Student: How does a binder grip a surface where greasy side chains lie among charged and polar ones? It has to cover the former without stranding the latter away from water. The target is a bacterial 4-carboxymuconolactone decarboxylase, and the design is a helical minibinder of 65 residues.

Target sequence: MSNDKSDNVFFDLGLQVRKEVLGAAYVDNTLNQSSDFDREFQRWITSTAWGAIWGRTELSLRDRSLITITQLASLGNLEELALHLRATKNTGLSKSDVKEALMQVGVYSGVPAANAAFRIAKKVFEEMED

Starting binder: SYEEYVEKLENEVLNLLREIRREAPEYFDEFMAEYADLKESEAFKKDPAKQFRRLIRKGRRLLRR

Predicted complex (target, then binder):
Amino acid sequence: MSNDKSDNVFFDLGLQVRKEVLGAAYVDNTLNQSSDFDREFQRWITSTAWGAIWGRTELSLRDRSLITITQLASLGNLEELALHLRATKNTGLSKSDVKEALMQVGVYSGVPAANAAFRIAKKVFEEMED
Amino acid sequence: SYEEYVEKLENEVLNLLREIRREAPEYFDEFMAEYADLKESEAFKKDPAKQFRRLIRKGRRLLRR
């Protein structure tokens, strides 16, 4: 991957945004556990997903979080969904917001996907109450 | 520590980047380029805190116009 000046700025911005959304401890652990095998991919995700897209301000972090939750639920990416449900404490989504989003998933992506997403959300929110 | 202070200043520059993108988007490319050029400069290597403070002052001026 290129090391030009623009890529470095988007990495720095992306790292800040990623930590704001997912939490600094989680992000630090993820990056510390990377190896030669996946380090370039983790840097690329930080620059692109987090720097180039999440770092855009046309939508708030809250709105991007809501979109992301509905996409992950619809696709059945449940591990990543759980991560982004935990992120709602940082992005400003309430349990009620998530409930409404998952009901929308049921209408447009199917009841089985929504059921799985509701099960994960209940578990994650119970864990967060501790 | 000096490293913690520099990190706080860098975070403020990054916050200004996001704020300029939102509030004064016509200056975003310029400010981004200045940040990128600064990070590779010899002046930054010598005194990163000073250089970040200068950039922060510029960013705040851009937002006040």

Tutor: Here the target's helices present Val9, Phe10, Leu13 and Val17 alongside Lys5, Asp12 and Gln16, and a loop adds Arg56, Thr57 and Glu58. Every structure and outcome we discuss is computed by a prediction model, not measured in an assay. Each mutant is built on and compared with the working design, meaning the best so far.

Student: Does the Leu14→Lys, Ala36→Phe mutant outperform the starting binder?

Tutor: No, it is predicted to underperform badly. Leu14, in the binder's first helix, lies against target Asp12 and Gln16, while Ala36, in the second, touches target Lys5. The mutant cannot be placed reliably on the target. A partly buried charge or a crowded ring could be responsible, and neither mutation is kept.

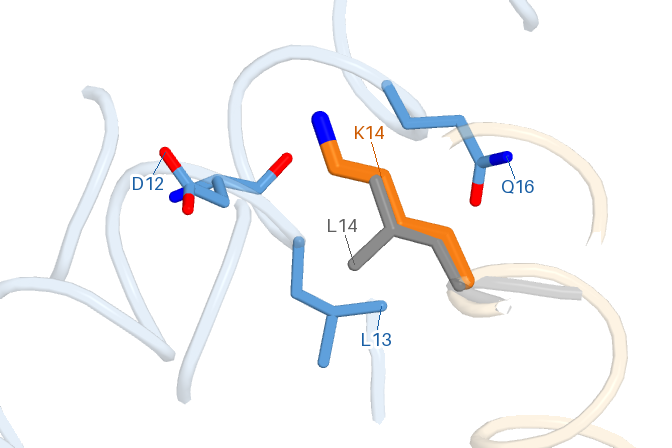
Leu14→Lys laid onto the earlier pose, with the old side chain gray, the new one orange, and target Asp12, Leu13 and Gln16 blue. In every panel, a dashed line is a polar contact in that particular model; the text goes by what most predictions agree on, which may be fewer bonds.

Student: Before I order Asn15→Thr with Gln51→Glu, does that pair hurt binding?

Tutor: No, it is expected to help. Thr15, in the first helix, hydrogen-bonds to target Gln16 just as the asparagine does. Binder position 51, in the fourth helix, has no lasting contact with either side chain. The contacts don't explain the gain or assign the credit, and both mutations enter the working design.

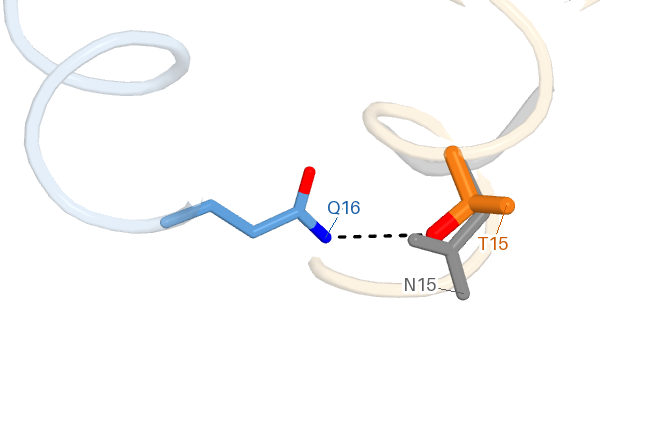
Asn15→Thr beside target Gln16.

Student: In what direction, if any, would Glu23→Lys move binding?

Tutor: Upward, in the prediction. Neither side chain at this first-helix position holds on to the target, so the effect looks indirect. Binder Leu14 and Leu17 now both reach target Leu13. Binder Arg18 gives up its hydrogen bond to target Gln16 and salt bridge to target Glu20, and bonds to the backbone of target Gly55, while binder Met32 leaves target Phe10. Better burial of the leucines may outweigh those losses. Lys23 is carried forward.

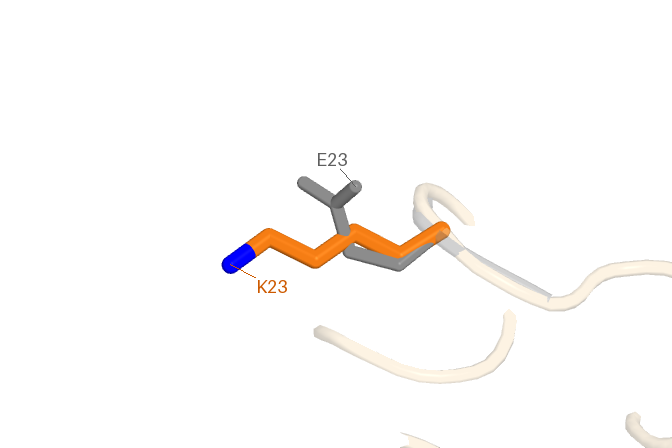
Glu23→Lys, with the old binder laid onto the new pose and no target residue near enough to draw.

Student: Does Asn11→Leu with Arg18→Ile outperform the working design?

Tutor: No, its predicted binding is far poorer, so we keep neither. In the first helix, Asn11 bonds through its backbone to target Gln16. Arg18 stretches across target Leu13, Val17 and Thr57 and bonds to the Gly55 backbone. No trustworthy complex emerges for the mutant. Isoleucine lacks arginine's reach and side-chain donors, a plausible cause, though Leu11 may contribute.

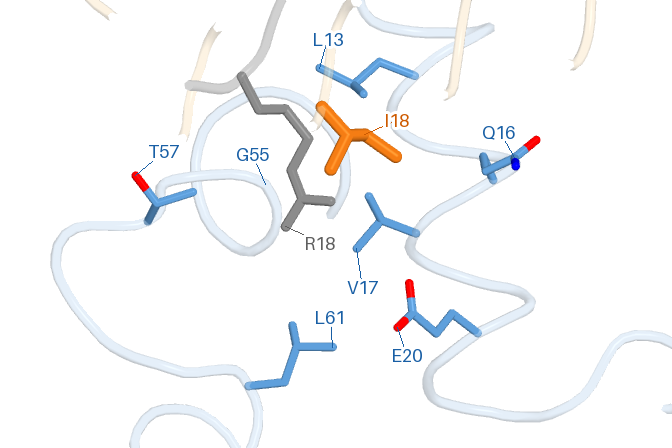
Arg18→Ile among target residues including Leu13, Val17, Gly55 and Thr57.

Student: Would ordering Met32→Ala with Leu38→Ser cost me any binding?

Tutor: No, modelled binding improves, and both second-helix mutations join the working design. Ala32 still touches target Met1 and Val9, and binder position 38 has no steady partner before or after. Elsewhere, binder Arg21 loses its packing against target Arg56 and its salt bridge with Glu58, settling against target Phe10 and Ala52 and bonding to the latter's backbone. The smaller alanine may allow this reseating, but it isn't tested alone.

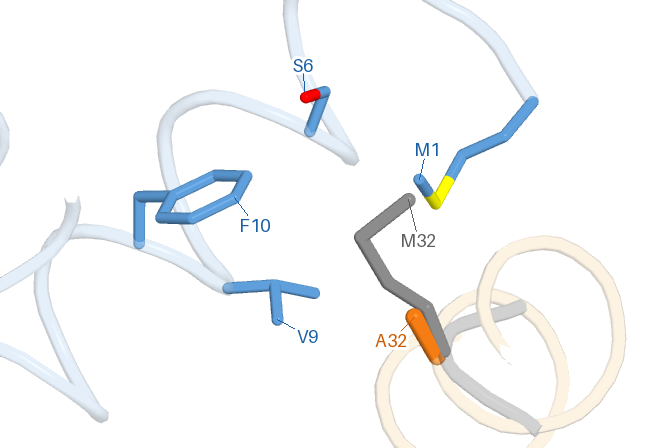
Met32→Ala near target Met1, Ser6, Val9 and Phe10.

Student: Which way, if at all, would Asn11→Asp with Lys58→Arg move binding?

Tutor: Downward, by the computation, so both are dropped. Asp11 retains the backbone hydrogen bond to target Gln16, and binder position 58, in the fourth helix, makes no persistent contact either way. Binder Ala33 loses touch with target Met1. Binder Glu10 already sits near target Asp12, so another acid might add repulsion, but the contacts don't settle it.

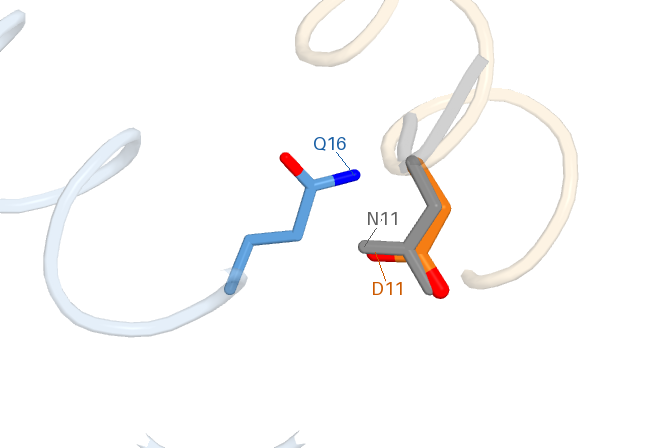
Asn11→Asp beside target Gln16.

Student: Does Tyr27→Ser bind better than the working design?

Tutor: No, they are predicted to perform alike. Neither residue at this second-helix position steadily engages the target. Binder Ala32 and Ala33 both let go of target Met1 without evident cost, which suggests those contacts matter little. Tyr27 stays.

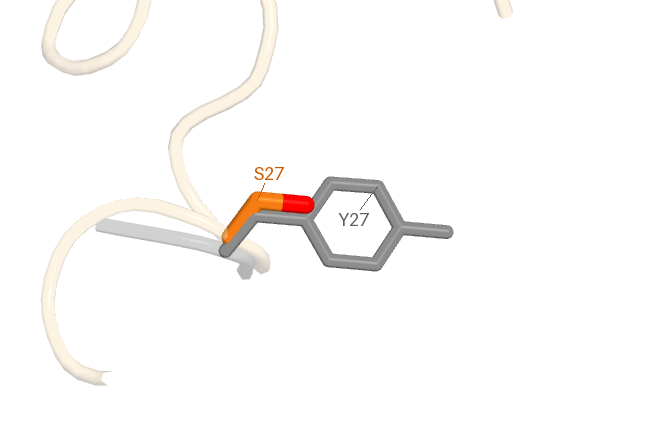
Tyr27→Ser, with no target residue close enough to draw.

Student: Before Glu19→Phe with Arg22→Lys goes on the order sheet, does it hurt binding?

Tutor: Yes, predicted binding suffers greatly. Glu19 and Arg22, in the first helix, each touch and hydrogen-bond to target Thr57, and Arg22 also meets target Glu58. The mutant has no dependable docking position. Phenylalanine's ring cannot replace that hydrogen bond, and lysine offers fewer donors than arginine, so either might loosen the hold on the loop. Both original residues remain.

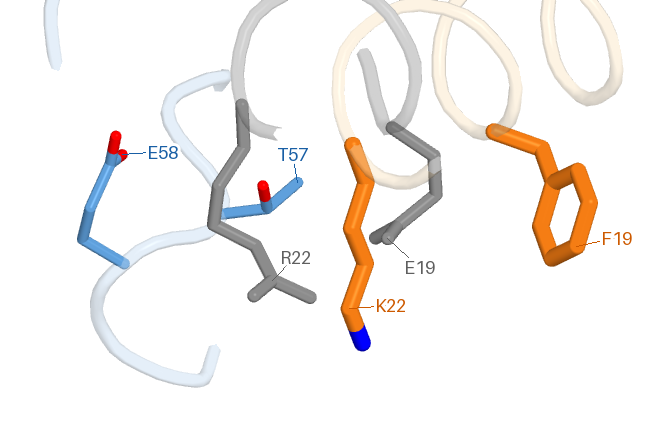
Glu19→Phe and Arg22→Lys beside target Thr57 and Glu58.

Student: In what direction, if any, would Phe28→Thr move binding?

Tutor: Sharply downward, in the model. Phe28 reaches from the second helix to target Phe10, whereas threonine finds no stable contact. Binder Arg18 trades its bond to target Gly55 for one to Gln16, binder Glu19 loses its bond to target Thr57, and binder Arg21 returns against target Arg56. The aromatic pair seems to help position the wider interface, and Phe28 is retained.

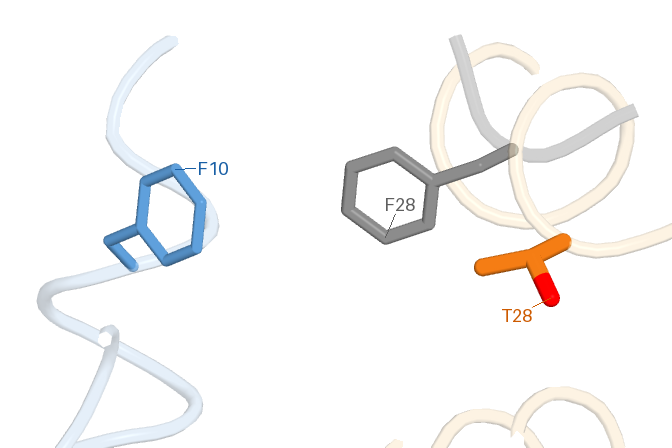
Phe28→Thr beside target Phe10.

Student: Does Leu17→Ala outperform the working design?

Tutor: No, it is computed to fall far short. Leu17, in the first helix, rests against target Leu13, and alanine no longer reaches it. Binder Glu19 also parts from target Thr57, and binder Ala32 from target Met1. Trimming the leucine probably leaves a gap in the hydrophobic packing, so we keep it.

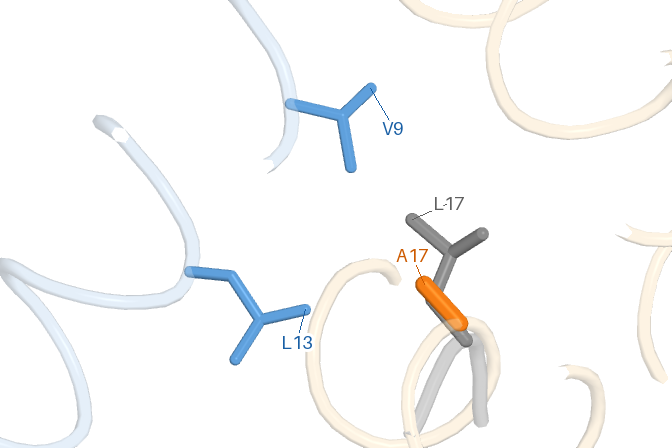
Leu17→Ala near target Val9 and Leu13.

Student: If I order Ala32→Ile, does binding suffer?

Tutor: Yes, a large loss is predicted. Isoleucine keeps the contact with target Val9 but not Met1. Binder Leu14 and Leu17 both come off target Leu13, and binder Arg18 loses its bond to target Gly55. Since flexible methionine is accommodated here in earlier designs, the trouble may be isoleucine's branching close to the backbone, which could wedge the partners apart. Ala32 stays.

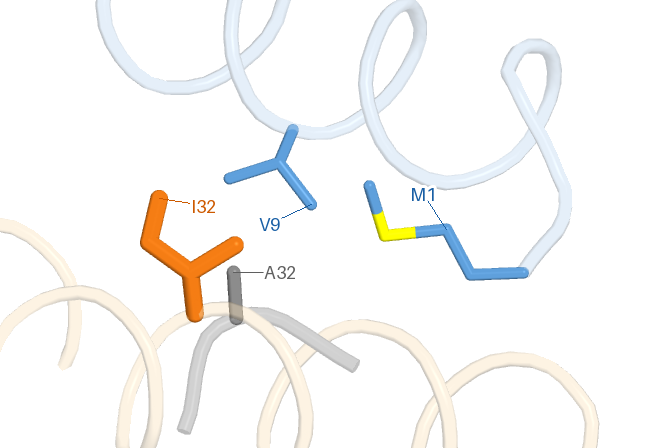
Ala32→Ile beside target Met1 and Val9.

Student: Where, if anywhere, would Ala33→Ser take binding?

Tutor: Upward, according to the prediction. At this second-helix position, alanine touches target Met1, while serine hydrogen-bonds to target Lys5, which also pairs with binder Asp37. The hydroxyl probably helps by giving that lysine another partner with little added bulk. Ser33 becomes part of the working design.

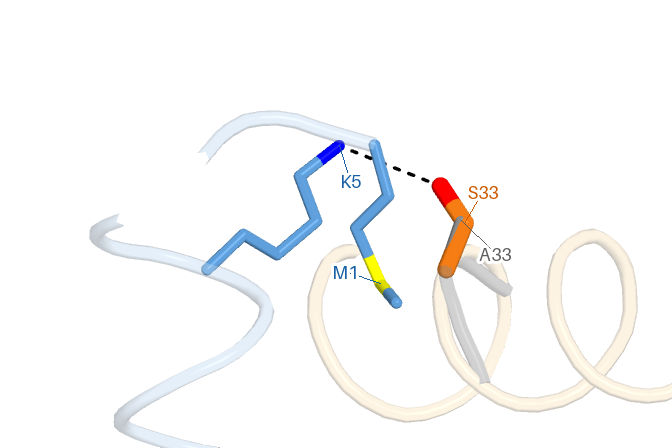
Ala33→Ser with target Met1 and Lys5.

Student: Does the Arg18→Trp, Tyr35→Phe mutant outperform that design?

Tutor: No, it is expected to bind far less well, and neither mutation is adopted. Arg18 hydrogen-bonds to the backbone of target Gly55, and Tyr35, in the second helix, to target Asp12. The mutant's placement is too uncertain to read new contacts. Tryptophan is a rigid substitute for arginine, and phenylalanine lacks tyrosine's hydroxyl, so either could be at fault.

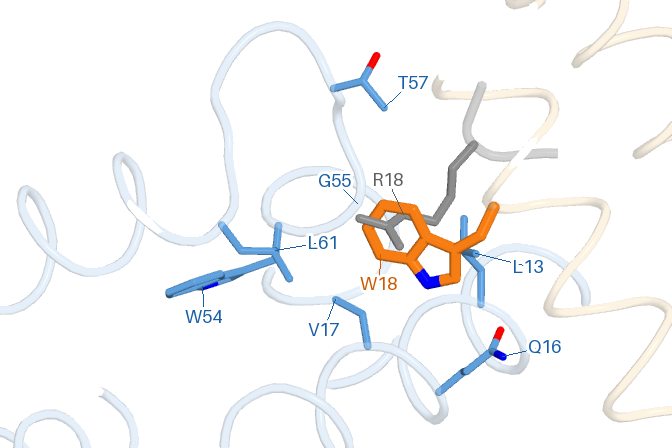
Arg18→Trp among target residues including Leu13, Val17, Trp54, Gly55 and Thr57.

Student: Before I order Ser33→Ile, does it hurt binding?

Tutor: Yes, modelled binding weakens. Isoleucine exchanges the hydrogen bond to target Lys5 for contact with target Met1, and binder Arg18 no longer rests against target Gly55. Alanine and isoleucine both touch Met1 and both trail serine, which points to the polar bond as the more useful interaction. We keep Ser33.

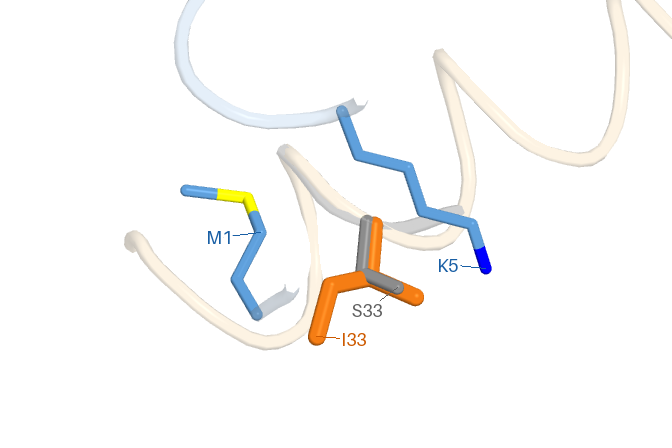
Ser33→Ile with target Met1 and Lys5.

Student: In what direction, if any, would Arg21→Tyr with Ala32→Ile move binding?

Tutor: Steeply downward, as computed, so both are left out. In the working design, first-helix Arg21 lies against target Phe10 and Ala52 and bonds to the backbone of target Gly51 and Ala52, while Ala32 meets target Met1 and Val9. The mutant finds no convincing fit. Tyrosine is unlikely to reproduce those bonds, but Ile32 is very damaging alone, so the tyrosine's share is unknown.

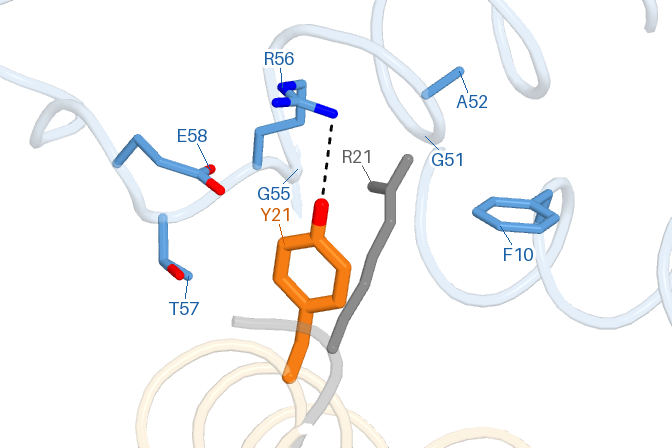
Arg21→Tyr among target residues including Phe10, Gly51, Ala52 and Arg56.

Student: Does Leu14→Gln outperform the working design?

Tutor: No, it is predicted to underperform by a wide margin. Leu14 sits against target Asp12, Leu13 and Gln16, and with glutamine there is no reliable bound arrangement. Although Asp12 and Gln16 have polar tips, their carbon stems and Leu13 probably form a surface that prefers a nonpolar partner. That would fit the lysine mutant too. Leu14 remains.

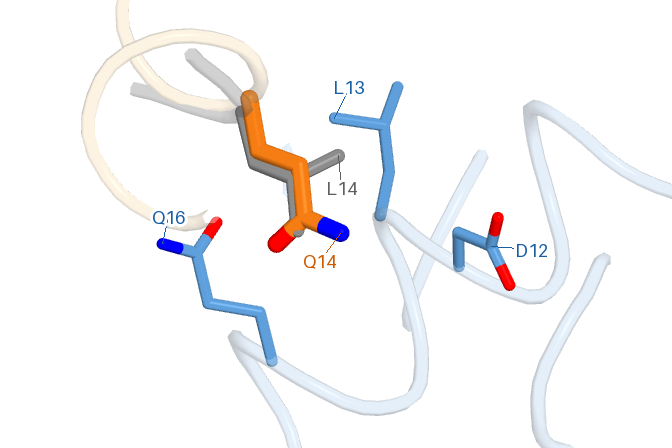
Leu14→Gln beside target Asp12, Leu13 and Gln16.

Student: Suppose I order Leu14→Ile with Asp29→Phe. Does that hurt binding?

Tutor: Yes, expected binding drops severely, and the working design is unchanged. Leu14 has the packing just described, whereas Asp29, in the second helix, only grazes target Met1. The mutant cannot be docked with confidence. Leucine's shape may matter as well as its greasiness, but the new phenylalanine could also be the cause.

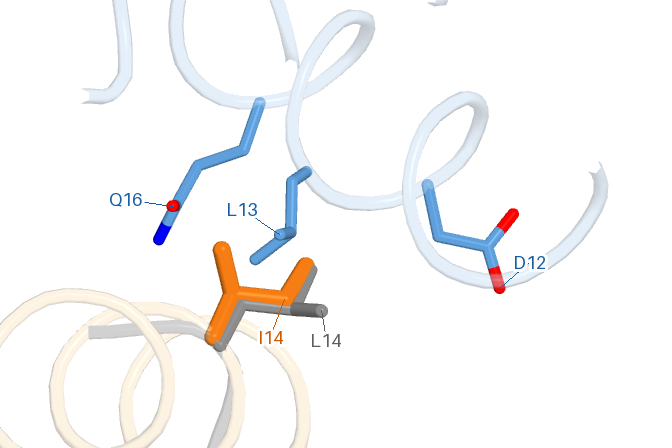
Leu14→Ile laid onto the earlier pose, with target Asp12, Leu13 and Gln16.

Student: Which way, if any, would Ser38→Val move binding?

Tutor: Neither way; predicted binding stays about where it is. Neither serine nor valine keeps contact with the target, and Ser38 stays. This tolerance hints that Ala32 accounts for their earlier joint gain, without proving it.

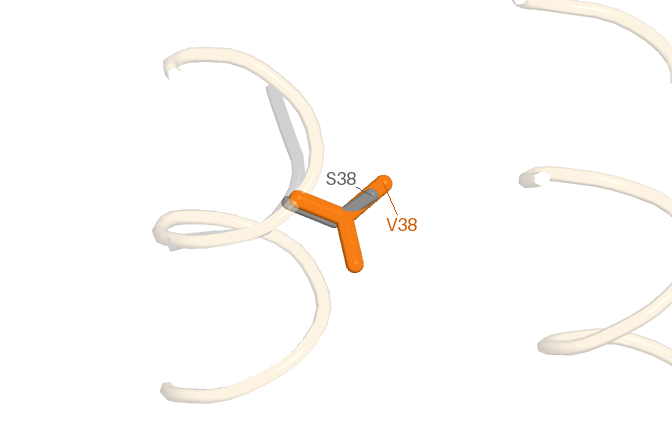
Ser38→Val, with no target residue near enough to draw.

Student: Which design comes out best overall?

Tutor: The one carrying Asn15→Thr, Glu23→Lys, Met32→Ala, Ala33→Ser, Leu38→Ser and Gln51→Glu. It is predicted to bind far better than the starting binder, with a confidently modelled interface.

Its sequence: SYEEYVEKLENEVLTLLREIRRKAPEYFDEFASEYADSKESEAFKKDPAKEFRRLIRKGRRLLRR

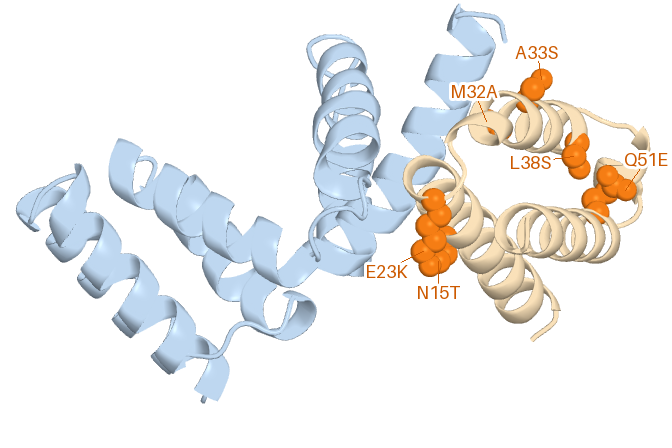
The whole final complex, with the target pale blue, the binder pale orange, and side chains that differ from the start as orange spheres.

Student: So what does this target want from a binder?

Tutor: The predictions favor a hydrophobic center, with binder Leu14 and Leu17 on target Leu13 and binder Phe28 on target Phe10, each supported by a single mutation. Nearby they favor small side chains: alanine at binder position 32 against target Val9, and serine at 33 bonding to target Lys5. Lysine is preferred over glutamate at binder position 23, apparently indirectly.

Around that center, the favored design uses polar side chains. Binder Arg18 and Arg21 reach the target's backbone, binder Glu19 and Arg22 hold target Thr57, and binder Thr15 meets target Gln16. Binder Tyr35 and Lys39 pair with target Asp12, and binder Asp37 with target Lys5. Their individual worth is less certain, because none is mutated alone. The predictions argue against making position 14 polar, shrinking 17 or 28, placing a bulky branched residue at 32 or 33, and, more tentatively, trading the surrounding hydrogen bonds for greasy bulk.